# A minibinder for a VapC family toxin

Target, a type II toxin-antitoxin system VapC family toxin from Aquibium: MPVVVDASVAYHWTIPTDHTAAAVSLLSTKVGLIAPDLIIPEVSNALFTTANRAPEFAQRIVDGIEFLPRWFSEIAPTSPLRFEAWRLASDLRHPVYDCFYLALAVQRGVKMITLDTHFIRKVEQNPALADTVLHIDEHLRA

Starting binder, 70 residues in three helices: MTIEEMQERVFEVAEEIADLPSEEEERHKELAKELNELLHEISRQDPKVWSHLVLEVQERNEEEIKKLNN

Modelled complex:
């Protein structure tokens, strides 16, 4: 069964941080990684912001943009997810962008893996969704 | 250690972290530290190697998934 991965994890495949060891370990779990195609503009924008602030990463960022879709077993279109993402955003009182990732996870009956603890707490408040989103460290230890 | 040897060690450590039981907290911390040190040294020696490393880890993962689905 695959897992959904968001931009908060994927960013660290390009930019080394304290989170990179966990992010790279996720690529060795024998589990396919999937995301909605929203992953492309989200990671690209985060890398653009990093390039403006940290020019030493310029070549790495160019490579990261080039390789981005290849890190995933599947990048799914967002259009079929739009109604569920809207409903989830309304239910959670949360911006719709994160809810596209959650909607994909719900549609496929799989987990969403993230570093966003605020989003995890929001989702956990809804008992029907409580086990759908995991912090990457919790997932790796499971 | 050559850069190729460090890359192979990255693959081994990442897989070991992924398979490590949750009660092995100190071992997890040791492996995460080693992985971070390897990734930083690879990045220092050749930033272009970094870009291909993540892709290679994913390609190996896809090969393993394919074996499990046969």
């Amino acid at each position: 069964m695959p897992v959904v991965v968001d931009a908060s994890v994927a960013y660290h495949w390009t930019i080394p941080t304290d989170h990179t060891a966990a992010a790279v370990s996720l690529l060795s779990t024998k589990v396919g990684l999937i995301a909605p195609d929203l992953i492309i503009p989200e990671v690209s924008n985060a890398l653009f912001t990093t390039a403006n602030r940290a020019p030493e990463f310029a070549q790495r960022i160019v490579d990261g943009i080039e390789f981005l879709p290849r890190w995933f077993s599947e990048i799914a279109p967002t259009s079929p997810l739009r109604f569920e993402a809207w409903r989830l955003a309304s239910d959670l009182r949360h911006p719709v962008y994160d809810c596209f990732y959650l909607a994909l996870a719900v549609q496929r009956g799989v987990k969403m893996i993230t570093l966003d603890t605020h989003f995890i707490r929001k989702v956990e408040q809804n008992p029907a969704l409580a086990d759908t989103v995991l912090h990457i460290d919790e997932h790796l230890r499971a | 250690m050559t850069i190729e040897e460090m890359q192979e060690r990255v693959f081994e450590v990442a897989e070991e972290i992924a398979d490590l039981p949750s009660e092995e907290e100190e071992r997890h911390k040791e492996l995460a530290k080693e992985l971070n040190e390897l990734l930083h040294e690879i990045s220092r020696q050749d930033p272009k190697v970094w870009s291909h490393l993540v892709l290679e880890v994913q390609e190996r993962n896809e090969e393993e998934i394919k074996k499990l689905n046969n």

The site on the target includes an aromatic patch (Trp13, Phe67 and Trp71) bordered by the charged Arg60, Asp63 and Arg70. Beside it, a helix carrying Ala21, Val24, Ser25, Leu27 and Ser28 leads into a loop at Thr29, Lys30 and Val31. The binder's helix 3 runs from the aromatic patch to that loop, while helices 1 and 2 add contacts alongside.

All structures and outcomes here are computed predictions, untested by experiment. Each design mutates the parent, meaning the best design so far.

## Helix 3, from the aromatic patch to the loop

What does Val54Glu do in the binder's helix 3?

Result: Predicted binding is much weaker. Val54 rests against the target's Trp13, whereas the glutamate variant cannot be placed on the target with confidence. A likely reason is the cost of stripping water from a carboxylate to bury it against an aromatic ring.

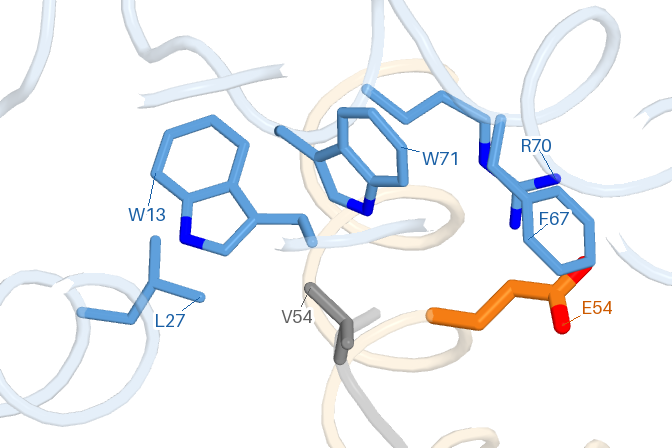
Val54Glu overlaid on the parent's pose, with the old side chain in gray, the new one in orange, and target residues Trp13, Leu27, Phe67, Arg70 and Trp71 in blue. In every panel, a dashed line is a polar contact in that particular model; the text follows the consensus of the predictions, so the two can differ.

How does Ile65Pro, near the end of helix 3, affect binding?

Result: Predicted affinity is far lower. Ile65 lies against the target's Lys30 and Val31, and with proline no reliable binding pose emerges. Proline offers less side chain for packing and lacks the amide hydrogen a helix uses, so it may both remove a contact and distort the backbone.

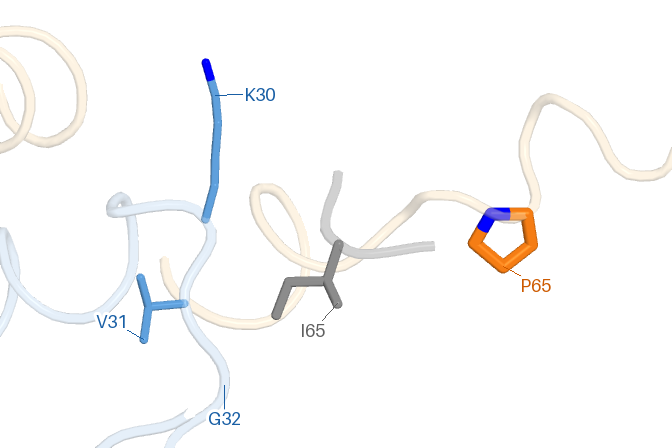
Ile65Pro superimposed on the parent's pose, beside target residues Lys30, Val31 and Gly32.

What about Ile65Glu at the same position?

Result: This mutation is expected to reduce affinity. Glutamate suits a helix and could in principle pair with the target's Lys30, yet the binder's placement becomes uncertain. This suggests that isoleucine's nonpolar contact with Lys30 and Val31 is worth more than a complementary charge.

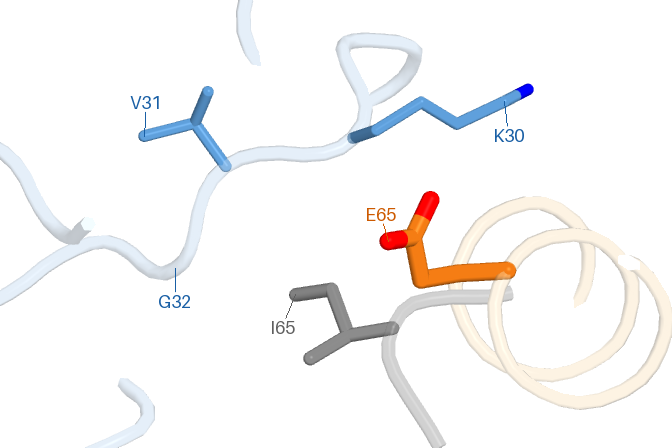
Ile65Glu with target residues Lys30, Val31 and Gly32.

What follows from His52Tyr, earlier in helix 3?

Result: Predicted binding is essentially unchanged. Histidine and tyrosine both sit against the target's Phe67. Either ring appears to serve, and the parent keeps His52.

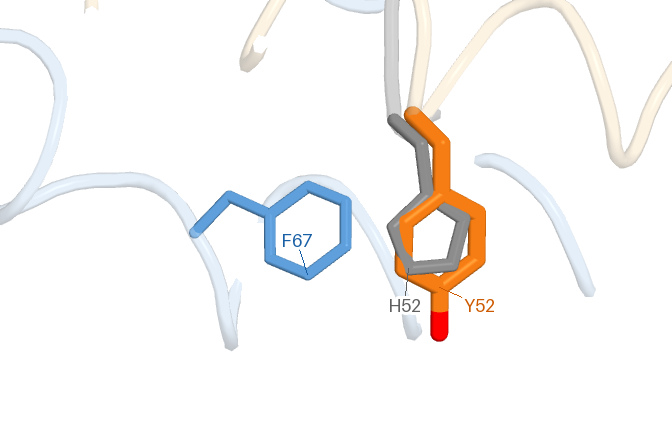
His52Tyr next to the target's Phe67.

## The contact faces of helices 1 and 3

How does the binder respond to Ala14Pro in helix 1?

Result: Predicted affinity stays about level. Ala14 only grazes the target's Val24, Ser25 and Ser28. Proline makes fuller contact with the two serines, but the binder's Ala18 loses its contact with the target's Thr29. The gain and loss may cancel, and the mutation is not kept.

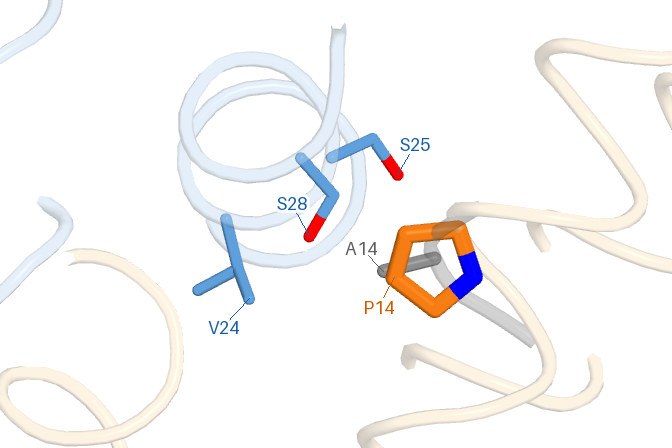
Ala14Pro facing target residues Val24, Ser25 and Ser28.

What is the effect of Ala18Leu, one turn further along?

Result: Predicted binding is weaker. Ala18 already meets the target's Thr29, and the leucine design has no dependable pose. There may be too little room here for a larger side chain.

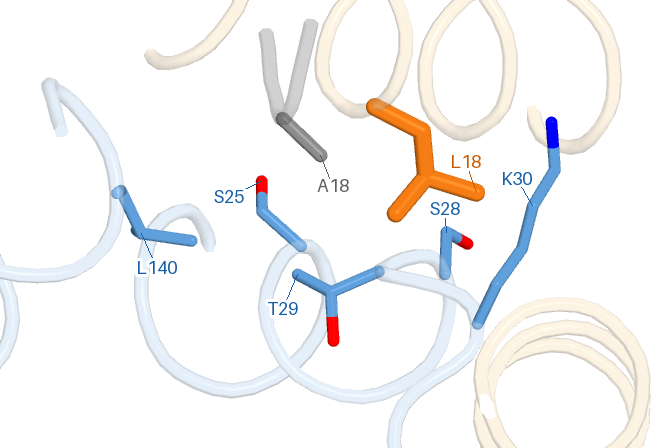
Ala18Leu overlaid on the parent's pose, near target residues Ser25, Ser28, Thr29, Lys30 and Leu140.

Back on helix 3, what does Asn61Trp do?

Result: It is expected to reduce affinity sharply. Asn61 fits against the target's Leu27 and Ser28 and hydrogen bonds to the backbone of Lys30 and Val31. With tryptophan, the complex is no longer confidently modelled. The bulky indole probably can neither fit this space nor reproduce the bonds of the small amide.

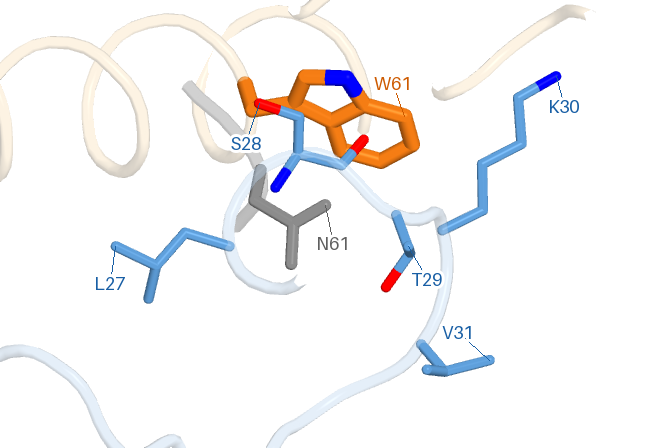
Asn61Trp beside the target segment from Leu27 to Val31.

How does Leu55Val fare in the same helix?

Result: Predicted affinity is about the same. Valine retains leucine's contacts with the target's Phe67 and Arg70, although the binder's Gln58 loses a hydrogen bond to the backbone of the target's Trp71. The shorter nonpolar side chain seems adequate but offers no advantage, so Leu55 stays.

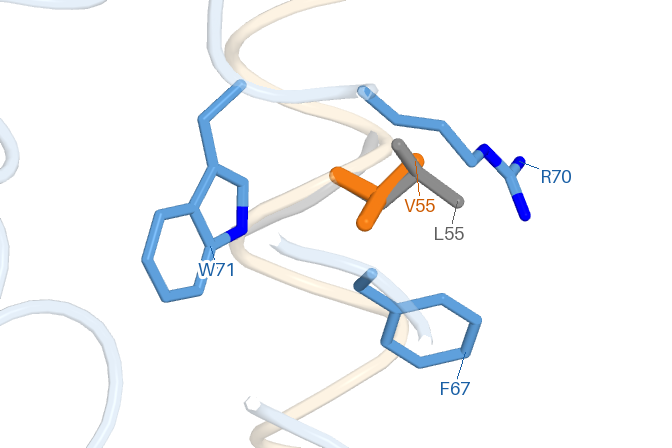
Leu55Val with target residues Phe67, Arg70 and Trp71.

What happens with Ile65Thr?

Result: Predicted binding is reduced. Isoleucine's packing against the target's Lys30 and Val31 gives way to an uncertain pose. Threonine is branched like isoleucine but smaller and polar. Together with proline and glutamate, it points to a need for a sizeable hydrophobic side chain here.

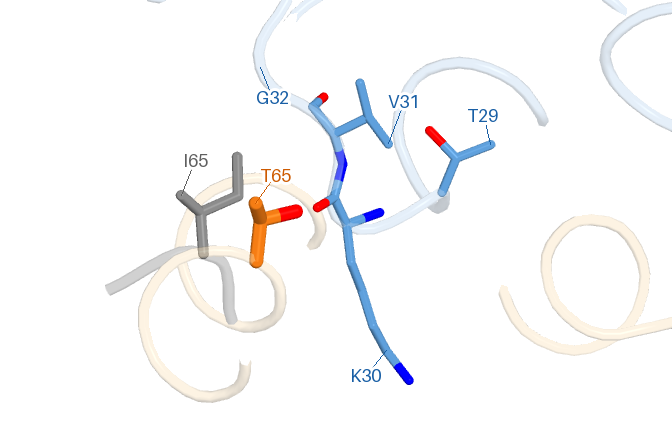
Ile65Thr superimposed on the parent's pose, with target residues Thr29, Lys30, Val31 and Gly32.

What does Ser51Tyr change near the start of helix 3?

Result: Predicted affinity is lower. Ser51 hydrogen bonds to the target's Asp63 and touches both Asp63 and Phe67, while the tyrosine design finds no convincing placement. A large, rigid ring may be hard to accommodate in this spot.

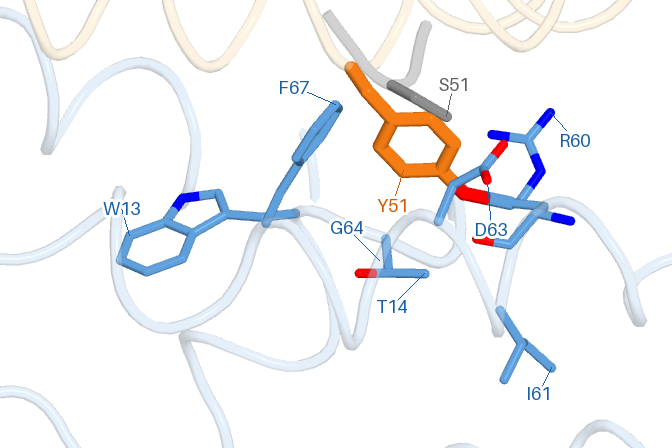
Ser51Tyr among target residues including Trp13, Thr14, Arg60, Asp63 and Phe67.

## Helix 1 along the target's Val24 to Lys30

How does the charge reversal Glu15Arg affect the binder?

Result: Predicted binding hardly changes. Glu15 brushes the target's Ser28 and Lys30. Arginine lies against Lys30, but this brings two positive charges close together, and their repulsion may offset the added contact. The starting design remains the parent.

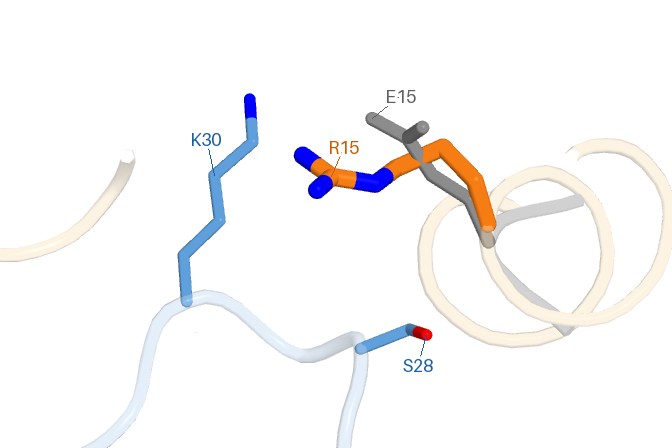
Glu15Arg near the target's Ser28 and Lys30.

What comes of Ala14Leu at the neighbouring position?

Result: Predicted binding is much stronger, and this design becomes the parent. Leucine settles against the target's Val24, Ser25 and Ser28, which alanine scarcely reaches, so it probably fills a gap with nonpolar surface.

Other contacts shift too. The binder's His40 now meets the target's Pro16 and Thr17, and its Val54 reaches the target's Val24. Binder Ala18 leaves target Thr29, and binder Trp50 loses its hydrogen bonds to the target backbone at Trp13 and Thr14. The new packing apparently outweighs these losses.

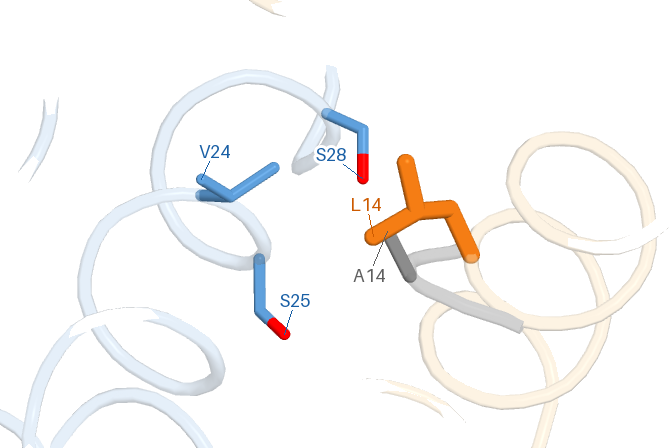
Ala14Leu facing target residues Val24, Ser25 and Ser28.

With Leu14 in place, what does Ile17Met do?

Result: There is no appreciable change in predicted affinity. In this parent Ile17 only skims the target's Ser25, and methionine does the same. The extra length finds no new partner, and Ile17 is retained.

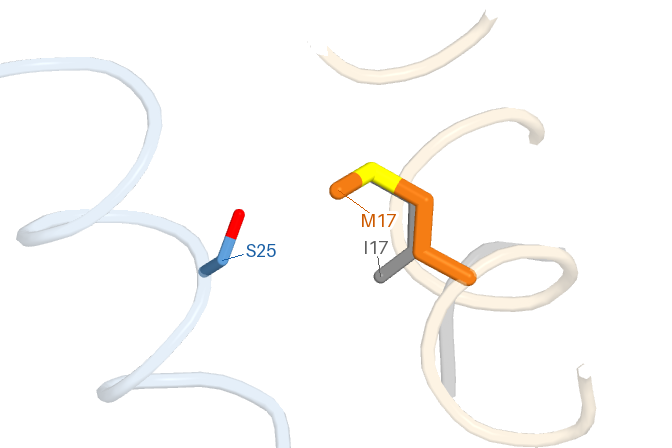
Ile17Met beside the target's Ser25.

## Where helix 2 meets helix 3

What is the effect of Trp50Tyr, early in helix 3?

Result: The mutation is expected to enhance affinity and is carried forward. In the parent, Trp50 leans on the target's Trp13, Thr14, Pro16 and Thr20 without hydrogen bonding to them. Tyrosine keeps the Pro16 contact and forms a hydrogen bond to the Trp13 backbone.

Helix 2 also gains hydrogen bonds, from binder Asn36 to the backbone of target Ala21 and between the backbone of binder Ser43 and target Arg60. The smaller ring may let the binder sit so that these polar groups pair better.

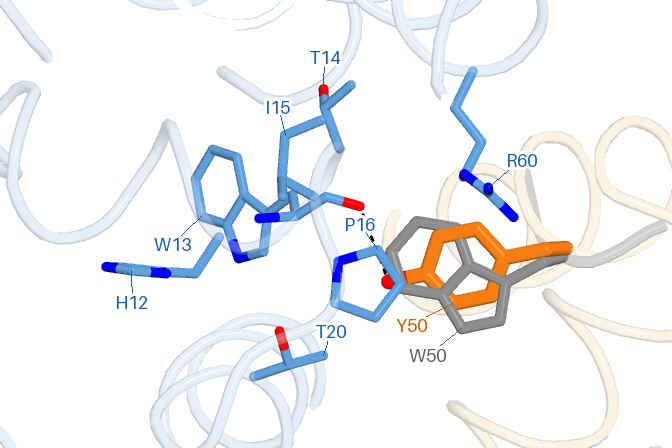
Trp50Tyr among target residues including Trp13, Thr14, Pro16, Thr20 and Arg60.

How does Arg44Ala in helix 2 turn out?

Result: Predicted binding is about unchanged. Arg44 has only a glancing contact with the target's Arg60, and alanine has no consistent contact with the target. The binder's Glu64 also loses touch with the target's Lys30. Arg44 seems to contribute little, but removing it gains nothing, so it stays.

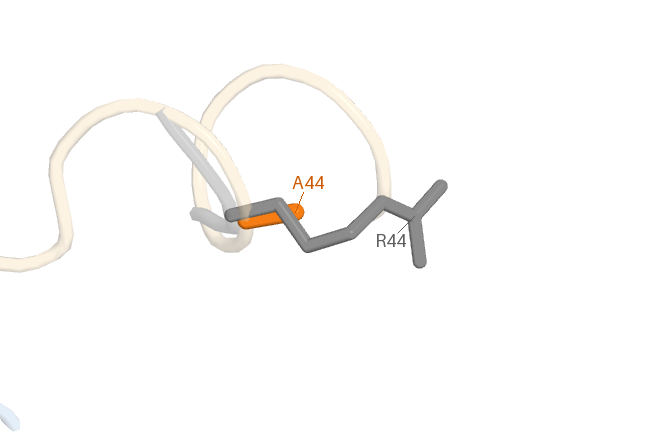
Arg44Ala, with no target residue near enough to be drawn.

What does Ser51Met do in helix 3?

Result: Predicted affinity is higher, making this design the parent. Methionine gives up serine's hydrogen bond to the target's Asp63, but still touches Asp63 and Phe67 and extends to Thr14, Arg60 and Trp71. The backbone of binder Val54 gains a hydrogen bond with target Trp71, while that of binder Ser43 loses its bond with target Arg60.

Size alone does not explain this, since tyrosine at this position lowers predicted affinity, albeit in an earlier parent. A flexible, unbranched chain can probably follow a crevice that a rigid ring cannot.

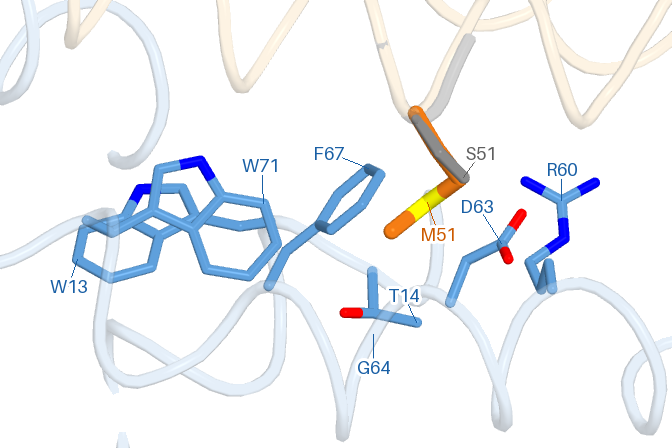
Ser51Met among target residues including Thr14, Arg60, Asp63, Phe67 and Trp71.

## Helix 1 opposite the target's Val24

How does Leu14Asp affect binding?

Result: Predicted binding is far weaker, and Leu14 is kept. Leucine covers the target's Val24, Ser25 and Ser28, while aspartate reaches only Ser28. The binder's Val57 also loses its contact with that serine. Aspartate likely reopens the gap and puts a charge near nonpolar surface. Of the residues tried here, only leucine packs fully against Val24, which may be why it does best.

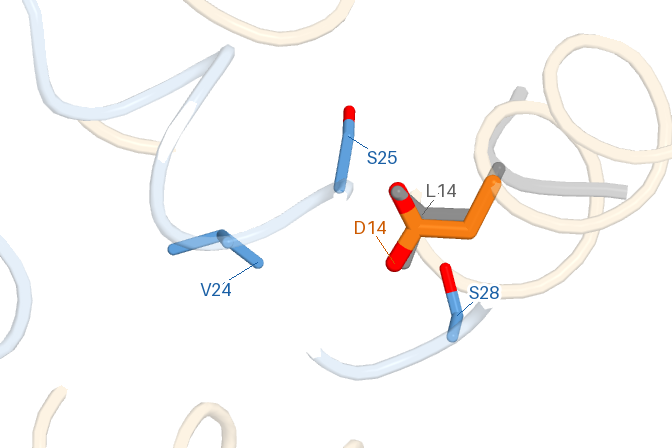
Leu14Asp facing target residues Val24, Ser25 and Ser28.

## The whole interface

The best design carries Ala14Leu, Trp50Tyr and Ser51Met. Its interface is confidently modelled, and its predicted binding is much stronger than that of the starting design.

Its sequence: MTIEEMQERVFEVLEEIADLPSEEEERHKELAKELNELLHEISRQDPKVYMHLVLEVQERNEEEIKKLNN

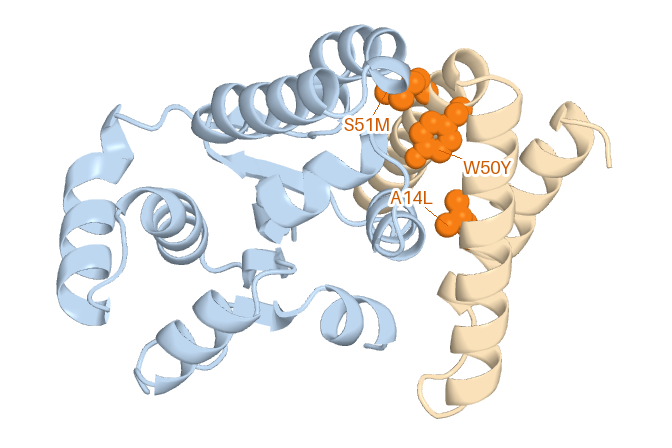
The final complex, with the target in pale blue, the binder in pale orange, and the side chains changed by Ala14Leu, Trp50Tyr and Ser51Met as orange spheres.

The predictions favor a binder whose helix 3 lays well-fitted nonpolar side chains along the site: a flexible Met51 reaching the target's Phe67 and Trp71, a compact Val54 against Trp13, Val24 and Trp71, and Ile65 against Lys30 and Val31. On helix 1, they favor a hydrophobic residue at position 14 long enough to reach the target's Val24.

They also favor polar groups that meet the target's backbone, with Tyr50 bonding at Trp13 and the small amide of Asn61 at Thr29, Lys30 and Val31. The final model includes salt bridges from binder Lys48 to target Asp63 and from binder Glu59 to target Arg70, though no mutation tests their value. Binder positions 15, 17, 44, 52 and 55 each tolerate the one substitution tried, without benefit.

The predictions argue against negative charge at binder positions 14, 54 and 65, proline or threonine at 65, large rigid rings at 51 and 61, and leucine's bulk at 18. On this target, a larger side chain is expected to help where it fills open space and has the shape to fit it.